# Editing an antibody Fv against a Chryseobacterium iron chaperone

Target, an iron chaperone (possibly one domain) from an unclassified Chryseobacterium: MGYQMPAFRYRGKPLVYFAGYKKHIGFYPGAEGIRTFETDFKERKYKFSKGAVQFPIHENLPLDLIIKIILFRAQEI

Starting antibody Fv: VH: QVQLVQSGAEVKKPGSSVKVSCKASGGSISKYLVSWVRQAPGQGLEWMGGIIAILGLDNYAQKFQGRVTITADESTSTAYMELSSLRSEDTAVYYCARDDFFYNFGYPFDVWGQGTMVTVSS VL: QSVLTQPPSVSGAPGQRVTISCTGGNSINFGDFDVHWYQQLPGAAPKLLIYGDDKRASGVPDRFSGSQSGTSASLAITGLQADDEADYYCQSLSDKLGGVFFGGGTQLTVL

Predicted starting complex, target first:
């Protein structure tokens, strides 16, 4: 399973990816984005790996958490 | 309930740029993915890219990277698509369409604008 | 060639059933990605009919239905009416090719 979706850009620079699957949505903020927010993922019982976190399909995406991760990643670039 | 209303038809010369607007009435665009999809005469639909205004994120189909810029103004609930270095092959109807990205991820475009004809002729 | 392949045309008589196929070949795995279907009436913008393989959009009658089986998806229209005469597009994502893709479209004629 790839994540060759076009990267979402922030201020013109590639930052994150999203990919939709049958049972989850993949969010790909990079390894630092995952590591920094691991506790939030564990509290919400999301599955995650080194570079990706899975959000359950048909639940609202965690907009507040996504914003935090994006702002964190934006400060790194 | 929500309508996407696009700017009017345009006739352009090769090498110029066009900027098409897409205004949401009866709602906001902030929490949606607003995409641009074009359709050349007699042809099928082609996704160009999109923007999620509340996140400040945009993305583009590889074919259009470098020529297309998609922006949004949340205060007017309006998205914009600007296509530069126009060629005759860019003659098409340009649609905006939205996806409730945070609820129905997967790009099911549930509301479409009426389309904007852009004709590129020398 | 479209990443998603549809027959260029199908036809049926009023009251009959037609199906429109959508295949992704080796480029799209419908086991991983949803298929959506759109109707485009002459001179009009596309309208969402079916999303998430088999869910009808608001206001779409139950004579429209969708299904999928791995590399193939299908839109079925029963009780065919003259107003169903339109172009129909399937749409999905491809992580292999990267992006949002529409089928080439199928022109439905009601005889």
């Amino acid at each position: 399973m790839g994540y060759q979706m076009p990267a979402f850009r922030y201020r013109g620079k590639p930052l994150v990816y999203f990919a939709g699957y049958k049972k989850h949505i993949g969010f790909y903020p990079g390894a630092e984005g995952i590591r920094t927010f691991e506790t939030d993922f564990k509290e919400r019982k999301y599955k995650f790996s080194k570079g990706a976190v899975q959000f359950p399909i048909h639940e609202n995406l965690p907009l507040d958490l996504i914003i935090k991760i994006i702002l964190f990643r934006a400060q790194e670039i | 309930q929500v309508q996407l209303v696009q700017s009017g038809a345009e006739v352009k010369k090769p090498g110029s740029s066009v900027k098409v607007s897409c205004k949401a009435s009866g709602g906001s665009i902030s929490k949606y993915l607003v995409s641009w999809v074009r359709q050349a005469p007699g042809q099928g639909l082609e996704w160009m890219g999109g923007i999620i205004a509340i996140l400040g994120l945009d993305n583009y189909a590889q074919k259009f990277q470098g020529r297309v810029t998609i922006t949004a103004d949340e205060s007017t609930s309006t998205a914009y698509m600007e296509l530069s270095s126009l060629r005759s092959e860019d003659t098409a109807v340009y649609y905006c369409a939205r996806d409730d990205f945070f609820y129905n991820f997967g790009y099911p475009f549930d509301v479409w604008g009426q389309g904007t004809m852009v004709t590129v002729s020398s | 060639q479209s990443v998603l392949t549809q027959p260029p045309s199908v036809s049926g008589a009023p009251g009959q059933r037609v199906t429109i196929s959508c295949t992704g070949g080796n480029s799209i795995n419908f086991g991983d990605f949803d298929v959506h279907w759109y109707q485009q009436l002459p001179g009009a913008a596309p309208k969402l009919l079916i999303y998430g393989d088999d869910k009808r959009a608001s206001g779409v009658p139950d004579r429209f239905s969708g299904s999928q089986s791995g590399t193939s998806a299908s839109l079925a229209i029963t009780g065919l009416q003259a107003d169903d005469e339109a172009d129909y597009y399937c749409q999905s994502l491809s992580d292999k090719l990267g992006g949002v893709f529409f089928g080439g479209g199928t022109q439905l004629t009601v005889l």

In the starting complex, the heavy-chain loops covered a hydrophobic surface running from target Phe8 and Phe18 to the helix bearing Leu63 and Ile70. The light chain met target Met5 and the Gly20–Lys22 stretch, where light-chain Asp34 and Asp53 formed salt bridges with the lysine.

All structures and binding changes were computed from models of the interface, and none was measured. Numbering is sequential along each chain, with no antibody scheme applied. Each design was made from the best so far, called the parent sequence.

1. Heavy-chain p.Leu57Tyr had a negative predicted effect. In CDR-H2, the leucine had nestled among target Phe8, Tyr10, Val16 and Ile70. A larger, rigid ring may have fitted this hydrophobic hollow poorly, although the tyrosine could not be placed reliably.

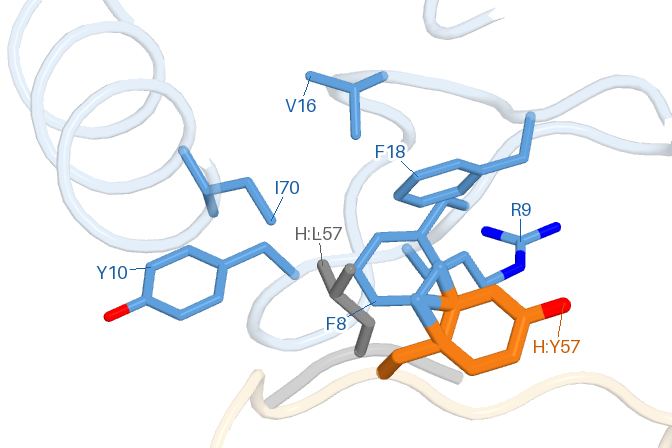
Heavy-chain p.Leu57Tyr, with the old side chain gray, the new one orange, and target residues including Phe8, Tyr10, Val16 and Ile70 blue. Throughout, dashed lines are the polar contacts of just the one model drawn; the text counts only contacts that most of the models share.

2. Heavy-chain p.Tyr107Thr with light-chain p.Gly31Tyr was predicted to be neutral, so neither was kept. The smaller threonine gave up contact with target Met5, while the new tyrosine, like the glycine, only grazed target Lys22. New contacts elsewhere with target Tyr3 and Pro6 may have offset the losses.

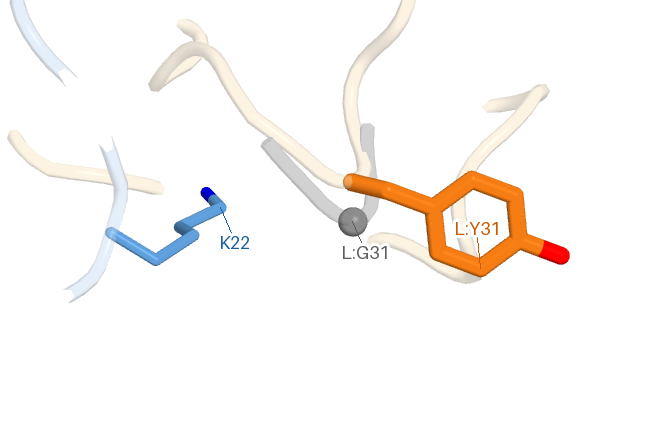
Light-chain p.Gly31Tyr beside target Lys22.

3. For heavy-chain p.Leu57Phe with light-chain p.Asp95Ser, the predicted effect was negative. The aspartate had only skirted the target's N-terminus and Tyr21, and neither new residue had a dependable position. Phenylalanine lacks tyrosine's hydroxyl, so ring bulk could explain both this result and design 1, though the serine may have contributed.

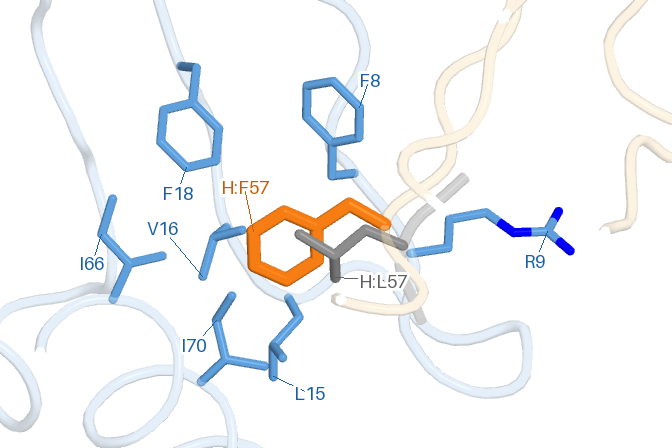
Heavy-chain p.Leu57Phe laid onto the earlier design's pose, near target Phe8, Val16, Phe18 and Ile70.

4. Heavy-chain p.Leu55Val left the prediction essentially unchanged and was not kept. Leucine had lain along target Ile66, Ile67 and Ile70, whereas the shorter valine reached only Ile70. Other heavy-chain side chains repacked, which may have compensated.

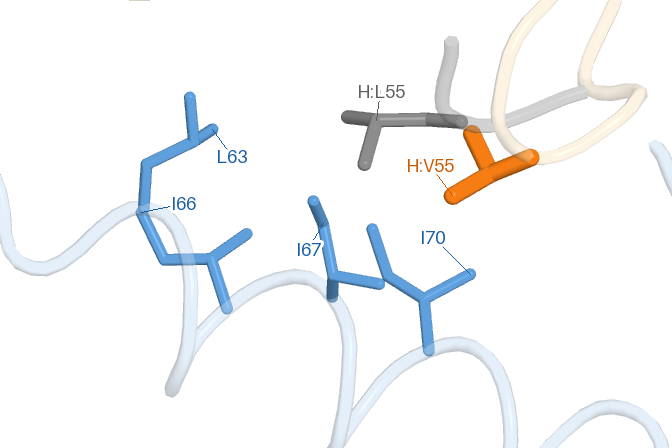
Heavy-chain p.Leu55Val with target Leu63, Ile66, Ile67 and Ile70.

5. Pairing heavy-chain p.Tyr103Glu with light-chain p.Gly31Phe had a neutral predicted effect, and the parent sequence stayed. Before and after, these positions merely brushed target Asn60 and Lys22, respectively. Such peripheral sites probably had room for quite different chemistry.

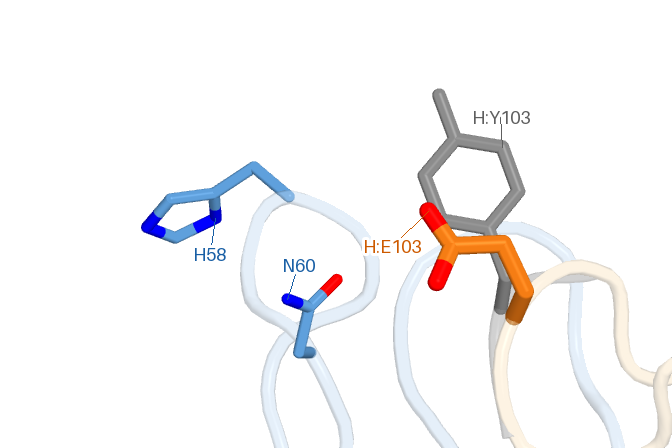
Heavy-chain p.Tyr103Glu near target His58 and Asn60.

6. The predicted effect of heavy-chain p.Leu57Tyr with light-chain p.Phe30Gln was negative. The phenylalanine's backbone had hydrogen-bonded to target Lys22, but the new arrangement was too uncertain to interpret. Losing the leucine's fit, as proposed for design 1, was a plausible cause.

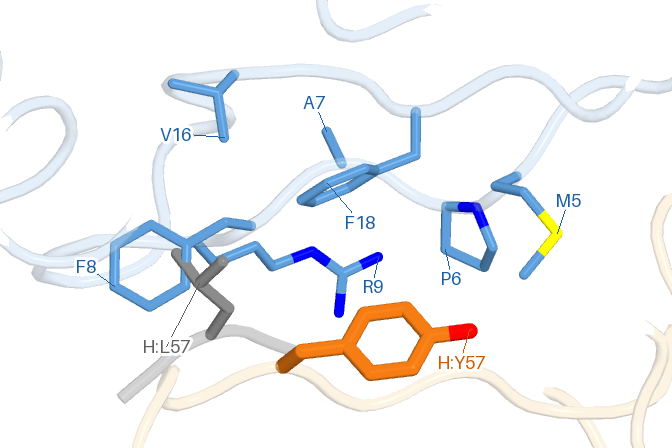
Heavy-chain p.Leu57Tyr with target Pro6, Phe8, Arg9 and Val16.

7. Heavy-chain p.Phe102Tyr had a large positive predicted effect and entered the parent sequence. This CDR-H3 residue kept its packing against target Leu61 and Leu63 and its backbone hydrogen bond with Leu61, while adding packing and a hydrogen bond to target Asn60. Heavy-chain Tyr103 also reached target Glu59, and heavy-chain Leu55 reached target Phe18. A ring with a polar tip apparently suited this boundary between hydrophobic and polar surface.

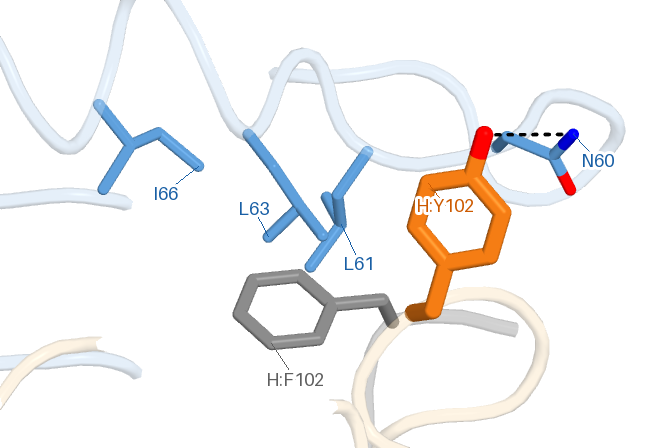
Heavy-chain p.Phe102Tyr with target Asn60, Leu61, Leu63 and Ile66.

8. Together, heavy-chain p.Phe105Leu and light-chain p.Gly99Leu gave a negative predicted effect. The heavy-chain leucine retained target Phe18 and Ile25 but lost Gly20. The light-chain leucine settled against target Pro6, which lost its contact with heavy-chain Trp47. Either the missing ring or crowding around the proline could have been responsible.

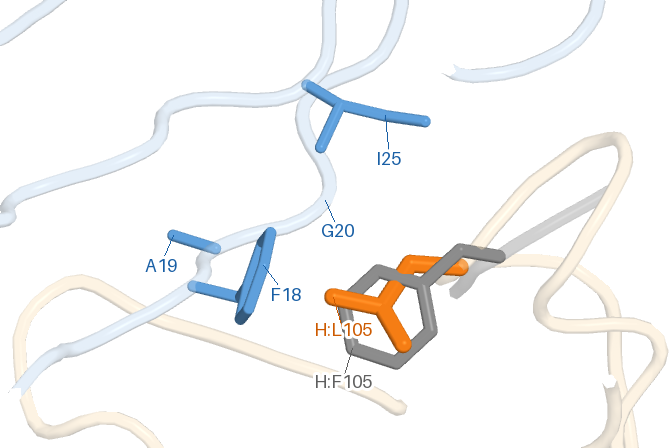
Heavy-chain p.Phe105Leu with target Phe18, Ala19, Gly20 and Ile25.

9. With light-chain p.Asp34Tyr, the predicted effect was negative. A salt bridge to target Lys22 gave way to packing and a hydrogen bond to the lysine's backbone, and light-chain Phe33 lost its own bond to that residue. The new contacts seemingly did not repay the loss of charge pairing.

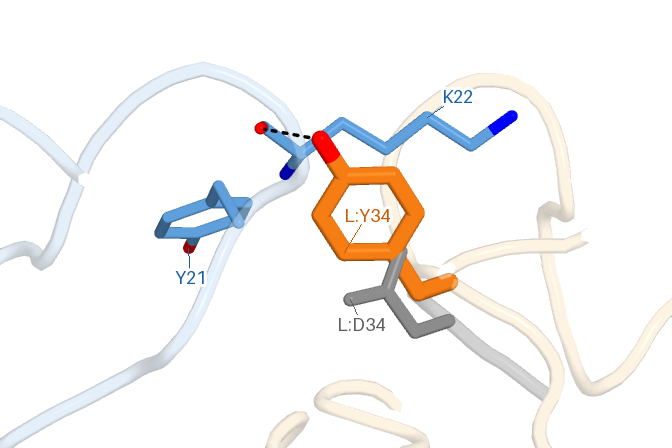
Light-chain p.Asp34Tyr beside target Tyr21 and Lys22.

10. Light-chain p.Gly98Phe produced a strongly negative predicted effect. The ring pressed against target Met5 and Pro6, which the glycine had scarcely reached. However, heavy-chain Trp47 lost Pro6, and heavy-chain Tyr102 lost its hydrogen bonds to target Asn60 and Leu61. Added bulk in CDR-L3 may have shifted the wider interface.

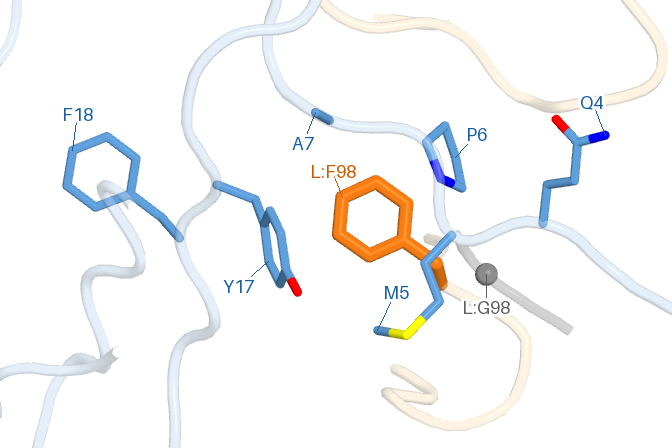
Light-chain p.Gly98Phe near target Gln4, Met5 and Pro6.

11. For light-chain p.Phe33Leu, the predicted effect was strongly negative. Leucine preserved both the contact with target Tyr21 and the backbone hydrogen bond to target Lys22. Light-chain Asp32 lost its backbone bond with that lysine, and heavy-chain Tyr103 left target Glu59. The ring may have braced CDR-L1, but the contacts did not fully explain so large a drop.

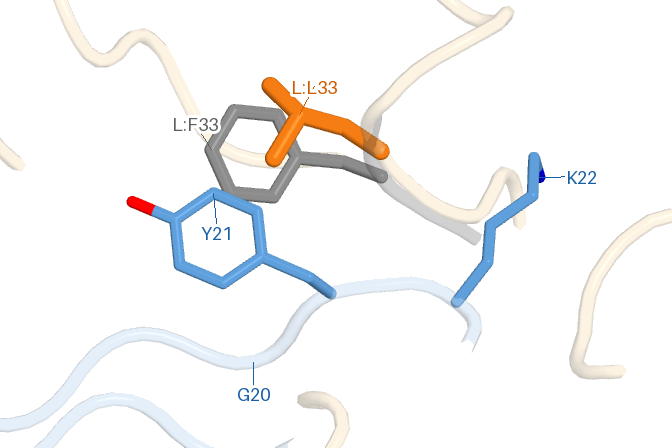
Light-chain p.Phe33Leu with target Gly20, Tyr21 and Lys22.

12. The predicted effect of heavy-chain p.Tyr102Ile was negative. Isoleucine still rested against target Asn60 and Leu63, but lost the hydrogen bond to Asn60 and both packing and backbone bonding with Leu61. A short, branched side chain probably could not span this patch as tyrosine had.

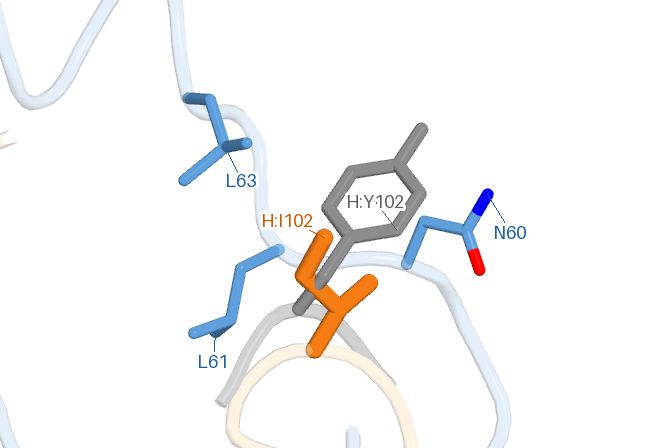
Heavy-chain p.Tyr102Ile with target Asn60, Leu61 and Leu63.

13. Light-chain p.Asp53Tyr had a negative predicted effect. The CDR-L2 salt bridge to target Lys22 dwindled to a glancing contact, and light-chain Asp32 and Phe33 lost their backbone bonds to that lysine. As in design 9, a neutral ring seemed a poor substitute for a carboxylate beside this positive charge.

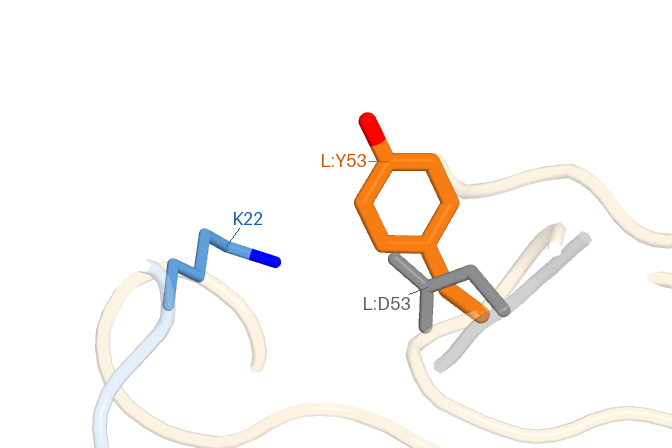
Light-chain p.Asp53Tyr beside target Lys22.

14. For heavy-chain p.Lys31Arg with light-chain p.Gly31Asp, the predicted effect was positive, and both joined the parent sequence. Arginine made less contact with target Leu63 than lysine had, while aspartate, like glycine, hardly met target Lys22. Heavy-chain Phe105 gained target Phe8 and light-chain Phe33 regained target Gly20, but some packing against target Phe18 vanished, as did heavy-chain Tyr102's hydrogen bond to target Asn60. Extra negative charge near Lys22 might have helped, though the contacts gave no clear explanation and neither edit was tested alone.

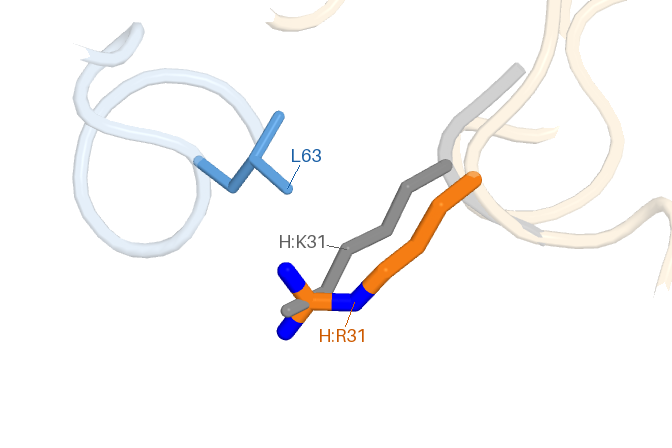
Heavy-chain p.Lys31Arg beside target Leu63.

15. Combining light-chain p.Leu93Ala and p.Asp95Ala had a large negative predicted effect. By now, Asp95 lay against target Tyr3 and Met5 and shared a backbone hydrogen bond with target Gln4. Alanine there made only marginal contacts, and Leu93's faint contacts with target Met5 and Gly20 also disappeared. Trimming both side chains probably loosened CDR-L3 from the target's N-terminal segment.

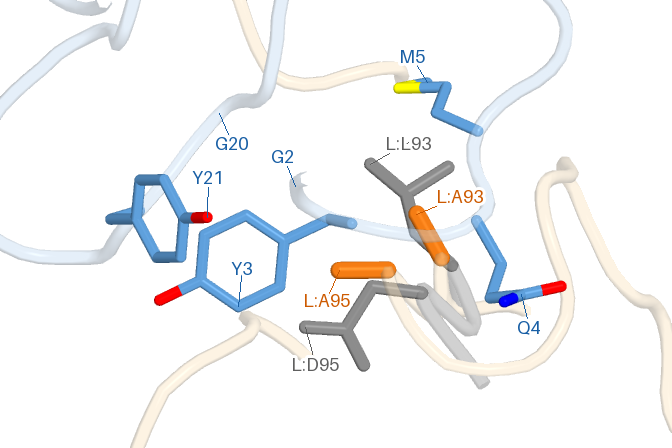
Light-chain p.Leu93Ala and p.Asp95Ala with target Tyr3, Gln4, Met5, Gly20 and Tyr21.

16. Light-chain p.Phe33Leu, made on the updated parent sequence, had a strongly negative predicted effect. Packing against target Gly20 and Tyr21 gave way to a backbone hydrogen bond to target Lys22, and light-chain Asp32 also lost Tyr21. A restored salt bridge from light-chain Asp34 to Lys22 did not compensate. Together with design 11, this suggested that the aromatic ring itself mattered.

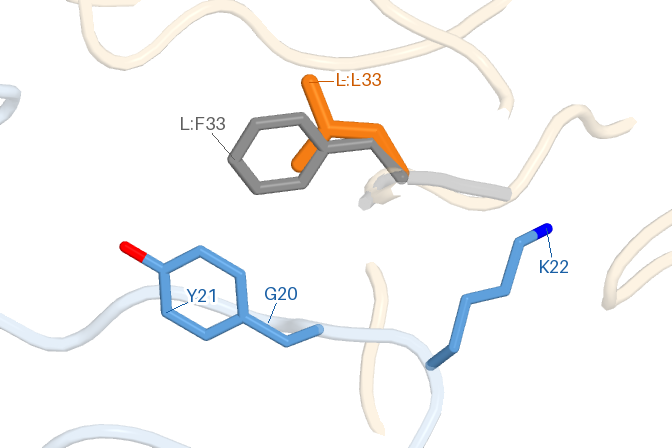
Light-chain p.Phe33Leu beside target Gly20, Tyr21 and Lys22.

Design 14 was the best overall, carrying heavy-chain p.Lys31Arg and p.Phe102Tyr and light-chain p.Gly31Asp. Its predicted binding was far better than the starting antibody's, and its interface was modelled with moderate confidence.

Final sequence: VH: QVQLVQSGAEVKKPGSSVKVSCKASGGSISRYLVSWVRQAPGQGLEWMGGIIAILGLDNYAQKFQGRVTITADESTSTAYMELSSLRSEDTAVYYCARDDFYYNFGYPFDVWGQGTMVTVSS VL: QSVLTQPPSVSGAPGQRVTISCTGGNSINFDDFDVHWYQQLPGAAPKLLIYGDDKRASGVPDRFSGSQSGTSASLAITGLQADDEADYYCQSLSDKLGGVFFGGGTQLTVL

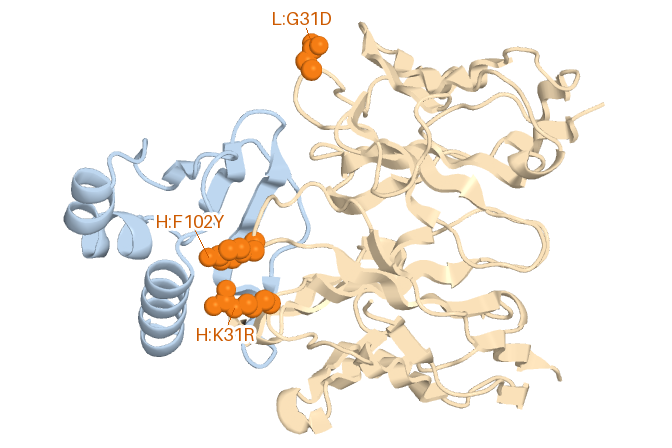
The final complex, with the target pale blue, the antibody pale orange, and side chains that differ from the start as orange spheres.

Against this target, the predictions favored a hydrophobic heavy-chain surface with polar edges. Heavy-chain Leu57 and Phe105 covered the strands around target Phe8 and Phe18, while heavy-chain Asp58 paired with target Arg9. Either leucine or valine served at heavy-chain position 55, against the helix. The clearest gain came from tyrosine at heavy-chain position 102, spanning target Asn60, Leu61 and Leu63.

On the light chain, they favored aromatic Phe33 beside target Tyr21 and acidic Asp34 and Asp53 near target Lys22, although only Asp53 kept its salt bridge in the final model. They also favored a small Gly98 and keeping Leu93 and Asp95, which were trimmed only as a pair. The edits to avoid were rings at heavy-chain position 57 or light-chain position 98, tyrosine in place of the acids facing Lys22, and aliphatic replacements for heavy-chain Tyr102 or light-chain Phe33.